Interviewer: Which surface of the target, a putative bacterial HTH domain antitoxin, does this antibody Fv cover?

Target: MRVAVDLPNDFVEMLTEQAIAKEMRLAYALSLFKDARITIAKAAELAGITIYEFMAACKANRIPVIEVSREELVQELQSIGRHP

Starting antibody: VH: EVQLVESGGGLVQPGGSLRLSCAASGFTFSNYLMNWVRQAPGKGLEWVGEIAGVLGIITTHYAESVKGRFTISRDDSKNSLYLQMNSLKTEDTAVYYCARDSYLPGGLGPPPTPFDPWGQGTTVTVSS VL: DIVMTQTPLSLSVTPGQPASISCKSSQSVLFMIDTSDLNWVLQKPGQSPQRLIYEASNRFSGVPDRFSGSGSGTDFTLKISRVEAEDVGVYYCMQDLGLYTFGQGTKLEIK

A model of the two together, with the target as the first chain:
């Protein structure tokens, strides 16, 4: 689904449209994940990044992943990205 | 091989400004969260602030004691971390350390990146 | 802010004897359901702080196995099974879940 938004120029003046969209998707994914509305795998997919990158973003934004165990995360990694 | 070297400390009057630098080597600087920590003479460790650069997005956080007066920045192309200190107070007198932190918990995927905390420190003295 | 409270603040130990340091956080420091963002740092006299333990119980490379950490959530303990002269210094617990805060430090001395 494509969603158009209007943004004030002074917030985005030095960024490409693609960079803005990418940052907005990450911010949205972080918000949904923080509120437990999506799983970590779905949040990474929404942001268009790996689970590793999404976890790094969580740490940077001080969002704990307290609902997830190492075992669950390993299982999700095996199902999504480890099999060629 | 992993090194963090702080510089820029010195004597400054209250209300003055000073800029600290931290030169990093021996690791991929852009992959790490970076911190400033300080220690007043005879006192314990106090966190000052952090800067993250995940996917090119800069995120900073500061201790309440320095918020609005201190600004952290990084230049990943120069492997350098900076602390701009404005409106300095006598209570800002301390040894300032830079420290590296990992974004990921240990044991997930590749071997964990070590949490190597500390440079050698640079001394800032704020006195009239 | 998450407050870290260490006890004792000072500890004098005969060489070869065990030592134990408590660290309590004002809030849970779980990052994942089974992972606590709790670290132990040692500052030897006249030196920069150095890493000791991460995620409550994992020793950094090069840390002797006489150091062990335990605990989860809010209550944590650092134990030294047999104190040696080189262990003198100030031990800090530090959480890195809700930004960063340090305990007050525990000074370890040899009797």
């Amino acid at each position: 689904m494509r969603v158009a938004v209007d943004l004030p120029n002074d917030f985005v003046e030095m960024l490409t449209e693609q960079a803005i969209a990418k940052e907005m998707r990450l911010a949205y994914a972080l918000s949904l994940f923080k509120d437990a509305r999506i799983t970590i795998a779905k949040a990474a997919e929404l942001a268009g990044i790996t689970i590793y990158e999404f976890m790094a973003a969580c740490k940077a934004n001080r969002i704990p992943v307290i609902e997830v165990s190492r075992e669950e995360l390993v299982q999700e990694l095996q199902s999504i990205g480890r099999h060629p | 091989e992993v090194q963090l070297v702080e510089s820029g400390g010195g004597l400054v009057q209250p209300g003055g400004s000073l800029r600290l630098s931290c030169a990093a080597s021996g690791f991929t600087f852009s992959n790490y969260l970076m911190n400033w920590v300080r220690q007043a003479p005879g006192k314990g460790l106090e966190w000052v602030g952090e800067i993250a650069g995940v996917l090119g997005i800069i995120t900073t956080h500061y201790a309440e004691s320095v918020k609005g007066r201190f600004t952290i920045s990084r230049d990943d192309s120069k492997n350098s971390l900076y602390l701009q200190m404005n409106s300095l107070k006598t209570e800002d007198t301390a040894v300032y350390y830079c420290a590296r932190d990992s974004y990921l918990p240990g044991g997930l995927g590749p071997p964990p990146t070590p949490f190597d905390p500390w440079g050698q420190g640079t001394t800032v003295t704020v006195s009239s | 802010d998450i407050v870290m409270t260490q006890t004792p603040l000072s500890l004098s130990v005969t060489p070869g004897q065990p030592a134990s340091i408590s660290c309590k956080s004002s809030q849970s420091v779980l990052f994942m359901i089974d992972t606590s963002d709790l670290n132990w740092v040692l500052q030897k006299p006249g030196q920069s702080p150095q890493r000791l333990i991460y995620e409550a119980s994992n020793r950094f490379s090069g840390v002797p196995d006489r150091f062990s950490g335990s605990g989860s959530g809010t209550d944590f303990t650092l134990k030294i099974s047999r104190v040696e002269a080189e262990d003198v210094g100030v031990y800090y617990c530090m959480q890195d879940l809700g930004l960063y805060t340090f305990g007050q430090g525990t000074k370890l001395e040899i009797k």

Designer: Mainly a helix bearing Y52, M55, A56 and K59, the loop from R62 to S69, and the next helix, starting at R70. H: and L: mark the heavy and light chains, target residues have no prefix, and numbering is sequential along each chain. All structures and outcomes here are computed, with nothing measured.

Interviewer: Is H:F29L+H:A52G good or bad for binding?

Designer: Good, by prediction, so this candidate becomes the parent sequence. Glycine gives up the alanine's contact with A60, while H:L33 settles against K59, perhaps because the loops can rearrange. Neither residue at H:29 keeps a steady contact, and the two changes' contributions can't be separated.

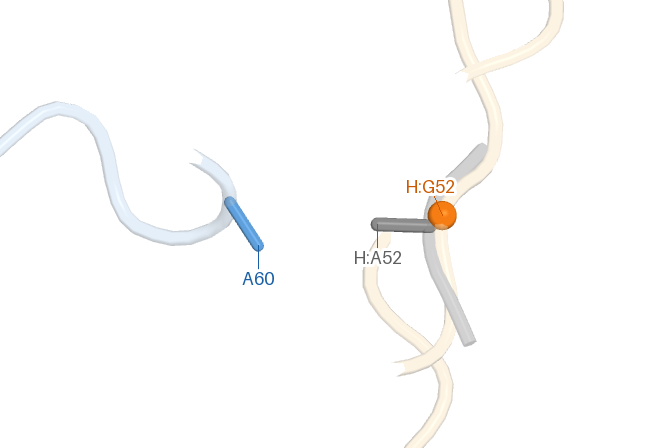
H:A52G beside A60, with the old side chain gray, the new residue orange and the target blue. In every panel, a dashed line is a polar contact in that particular model; a bond that most other predictions lack is treated as absent in the text.

Interviewer: In which direction does L:F31M+L:L97T push binding?

Designer: Sharply downward, as modelled. In the parent sequence, L:F31 lies against K59, P64 and V65 and pairs its backbone with V65 and I66, while L:L97 touches P64. The candidate can't be placed reliably; a flexible methionine and a small polar threonine may cover this loop poorly.

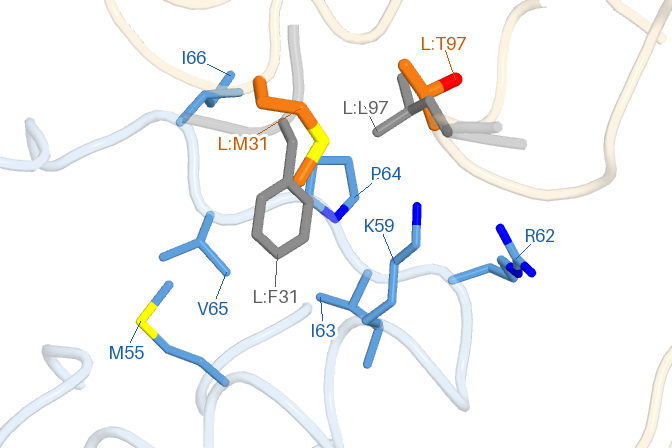
L:F31M+L:L97T laid onto the earlier pose, around K59, P64, V65 and I66.

Interviewer: Does H:T59W+H:L108M give better affinity than the parent sequence has?

Designer: No, poorer predicted affinity. H:T59 only grazes A60 and N61, and H:L108 rests on R70 and L73. Tryptophan might crowd that edge, but the candidate's position is too uncertain to tell.

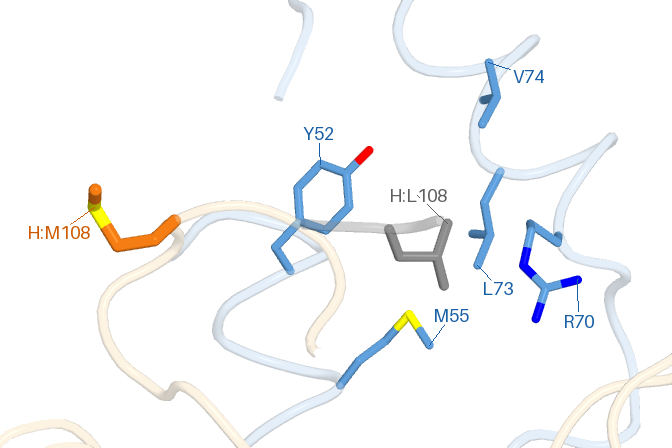
H:L108M laid onto the earlier pose, near Y52, M55, R70 and L73.

Interviewer: Briefly, what does L:T35I+L:Y100P do to binding?

Designer: It improves predicted binding, and both changes are kept. Hydrogen bonds from L:T35 to R70 and L:Y100 to R62 disappear, and L:F31 leaves K59. However, proline still touches R62, which gains a salt bridge with L:D96 and a hydrogen bond from the L:G98 backbone. Removing the bulky tyrosine may let the arginine nestle into CDR-L3.

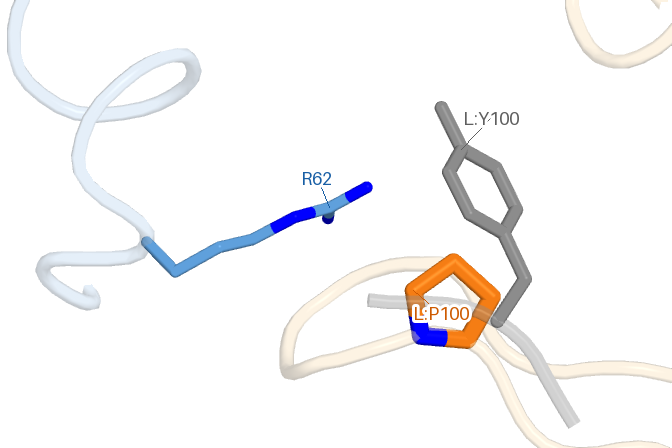
L:Y100P beside R62.

Interviewer: If the parent sequence acquires H:L104V+L:P100W, where does binding move?

Designer: Far downward, the prediction says. H:L104 normally covers Y52, M55 and A56, and L:P100 meets R62. No dependable arrangement emerges, but valine may fall short of the helix, and tryptophan may crowd the arginine.

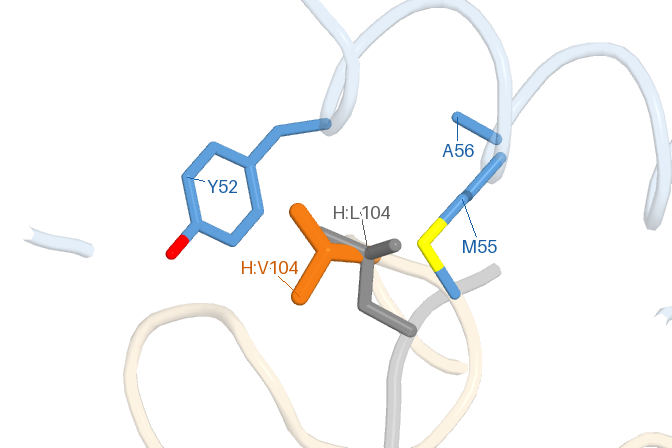
H:L104V with Y52, M55 and A56.

Interviewer: Good or bad for binding: H:Y103H+H:L108G?

Designer: Very bad, as computed. In the parent sequence, H:Y103 spans A56, K59 and A60, and H:L108 now leans on Y52 and M55. The candidate's placement is unresolved, though both changes remove nonpolar surface that plausibly holds CDR-H3 against the helix.

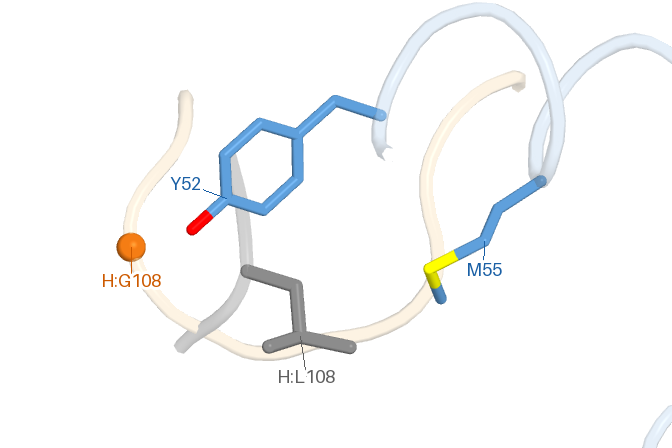
H:L108G laid onto the earlier pose, beside Y52 and M55.

Interviewer: Which way does H:Y103H+L:D96N push binding?

Designer: Steeply downward, by prediction. Histidine merely brushes K59, giving up the tyrosine's broad contact. Asparagine retains hydrogen bonds to K59 and R62 but, being neutral, loses both salt bridges. Either loss could matter.

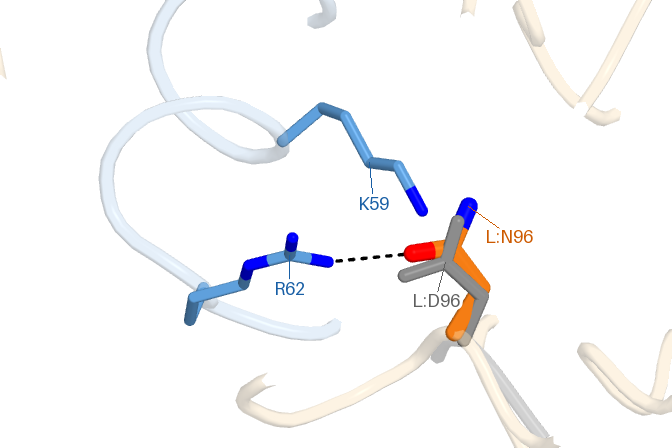
L:D96N with K59 and R62.

Interviewer: Does L:I33R+L:D37E beat the parent sequence on affinity?

Designer: Yes, modelled affinity is better, and both changes carry forward. By this stage L:I33 has no stable contact. Arginine lies along V68 and S69, hydrogen-bonds to the E67 backbone, pairs its own backbone with V68 and forms a salt bridge with E72. L:E37 preserves the salt bridge to K59. The arginine's reach and charge are a plausible explanation, though it isn't tested alone.

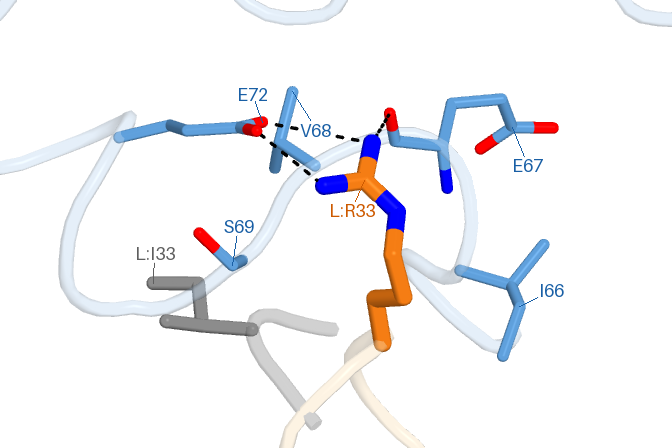
L:I33R near E67, V68, S69 and E72, with the old binder laid onto the new pose.

Interviewer: In brief, how does H:L33I+H:G106S affect binding?

Designer: There is essentially no predicted effect, so the parent sequence stays. Isoleucine sits more firmly on K59, serine adds a hydrogen bond to R70 beside the existing backbone one, and H:D101 pairs with R62. These extra contacts bring no evident benefit.

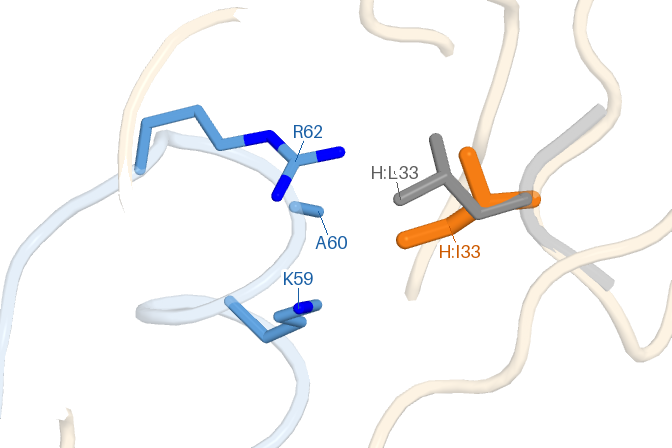
H:L33I with K59, A60 and R62.

Interviewer: Suppose the parent sequence takes H:L104P+H:L108Y. Which way would binding move?

Designer: Downward is the expectation. Both leucines cover Y52 and M55, whereas proline touches K59 instead and tyrosine finds no lasting partner. The backbone bond from H:G106 to R70 also goes, suggesting that CDR-H3 shifts.

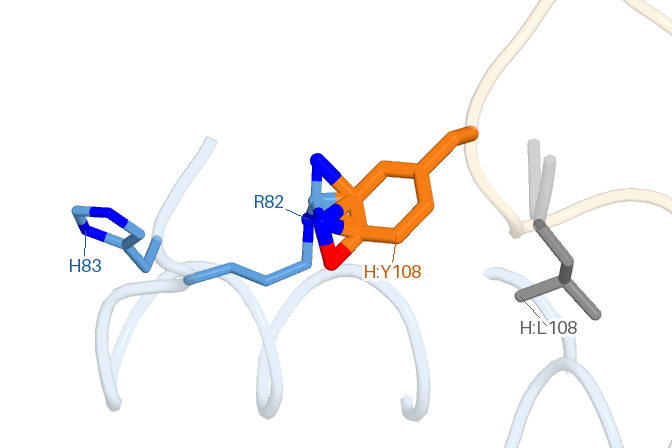
H:L108Y with R82 and H83, the old binder laid onto the new pose.

Interviewer: Is L:M32K+L:R33L good or bad for binding?

Designer: Very bad, in the prediction. L:M32 normally nestles among M55, V68, S69, R70 and L73. With no trustworthy pose, I can only infer that lysine brings charge into a partly greasy site, while leucine cannot replace the arginine's salt bridge to E72.

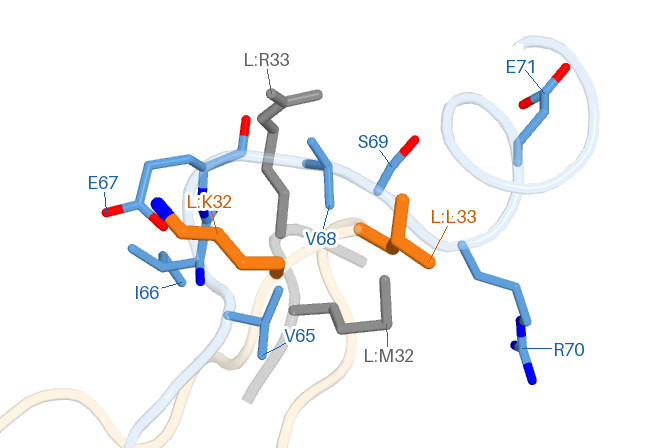
L:M32K+L:R33L laid onto the earlier pose, along V65 to E71.

Interviewer: Where does H:L104D+L:R33I push binding?

Designer: Strongly downward, as computed. Aspartate abandons Y52, M55 and A56, a patch probably too hydrophobic for it, and H:L108 slips off M55 and R70. Isoleucine keeps the backbone pairing with V68 but loses E67 and E72.

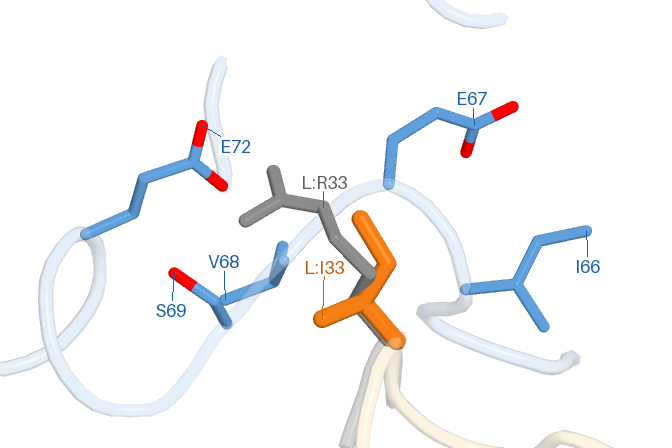
L:R33I with E67, V68, S69 and E72.

Interviewer: Does L:M32N+L:G98S offer better affinity than the parent sequence?

Designer: No, far poorer predicted affinity. Asparagine touches V68 and bonds to its backbone, but loses the methionine's reach to M55 and L73. Serine retains the glycine's backbone bond to R62, so the contacts point toward L:32 without proving it responsible.

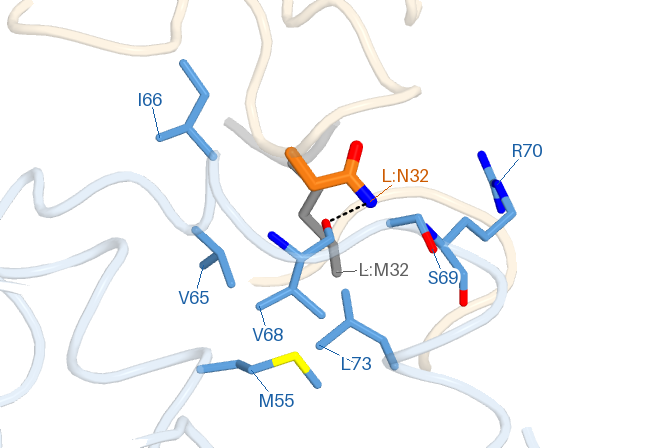
L:M32N with M55, V68 and L73.

Interviewer: Briefly, L:M32S+L:G98S and binding?

Designer: It impairs modelled binding, though less severely. L:S32 bonds to the V68 backbone without the methionine's packing, and L:S98 still bonds to R62. Only L:32 differs from the previous candidate, so serine appears less costly there than asparagine; the contacts don't explain why.

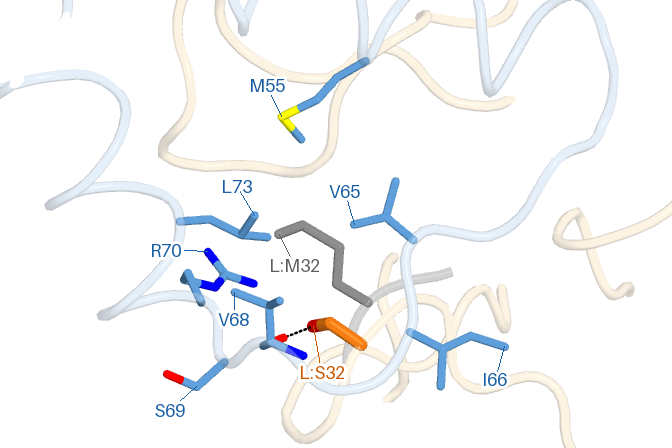
L:M32S with M55, V68 and L73.

Interviewer: If H:L108P+L:M32N enters the parent sequence, where would binding go?

Designer: Far downward, by prediction. Proline just skims Y52, and H:G106 loses its bond to R70. Asparagine bonds to the backbones of V65 and V68 but misses M55 and L73, while L:F31 leaves K59 and P64. New hydrogen bonds seem a poor trade for that packing.

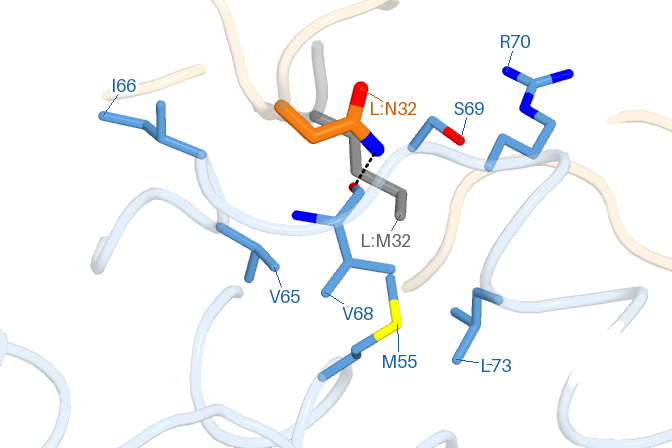
L:M32N with M55, V65, I66, V68 and L73.

Interviewer: Good or bad for binding: H:V54H+H:Y103I?

Designer: Very bad, as modelled. Histidine keeps the valine's contacts with A56 and A57 and adds E53. Isoleucine, however, holds only A56, losing K59 and A60, and H:L108 comes off M55. A branched side chain may be unable to replace the tyrosine's long, flat surface.

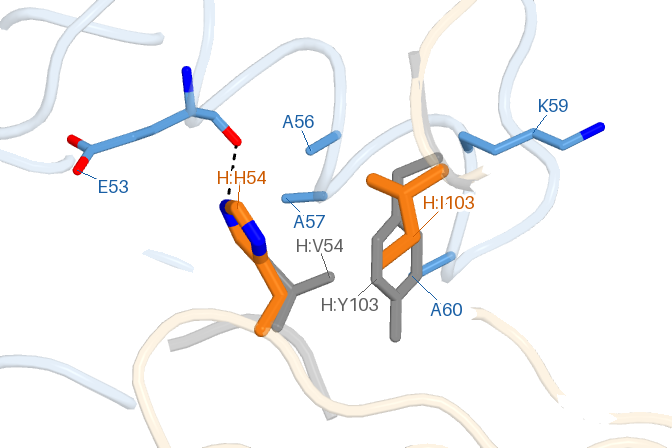
H:V54H+H:Y103I with E53, A56, A57, K59 and A60.

Interviewer: Which design comes out best overall?

Designer: The one carrying H:F29L+H:A52G, L:T35I+L:Y100P and L:I33R+L:D37E. Its predicted binding is far better than the starting antibody's, with moderate confidence in the interface.

Final sequence: VH: EVQLVESGGGLVQPGGSLRLSCAASGFTLSNYLMNWVRQAPGKGLEWVGEIGGVLGIITTHYAESVKGRFTISRDDSKNSLYLQMNSLKTEDTAVYYCARDSYLPGGLGPPPTPFDPWGQGTTVTVSS VL: DIVMTQTPLSLSVTPGQPASISCKSSQSVLFMRDISELNWVLQKPGQSPQRLIYEASNRFSGVPDRFSGSGSGTDFTLKISRVEAEDVGVYYCMQDLGLPTFGQGTKLEIK

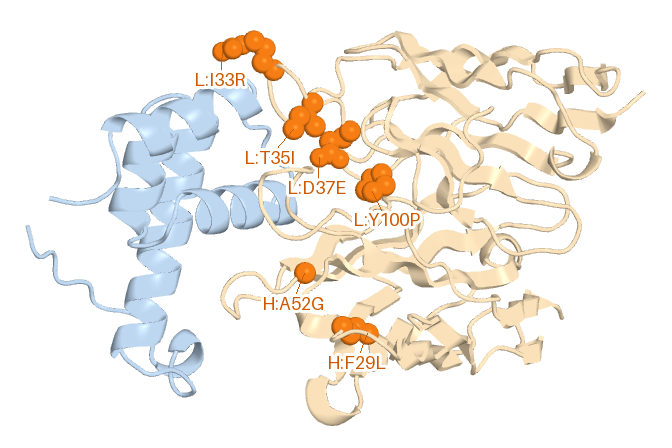
The final complex, with the target pale blue, the binder pale orange and side chains that differ from the start as orange spheres.

Interviewer: What does this target want from a binder?

Designer: The predictions favor hydrophobic cover for its helices: leucines at H:104 and H:108 over Y52 and M55, tyrosine at H:103 across A56, K59 and A60, and methionine at L:32 reaching M55 and L73. Along the target's loop, they favor backbone pairing from an aromatic L:F31 and from L:R33, whose charge also meets E72.

They also favor acidic partners for the target's basic residues: L:E37 and L:D96 for K59, H:E50 and L:D96 for R62, and L:E55 for R70, along with compact residues at H:52 and L:100. Because changes come in pairs, these individual preferences are inferences. Still, the predictions argue against shrinking the hydrophobic anchors or making them polar, neutralizing L:D96, or crowding R62.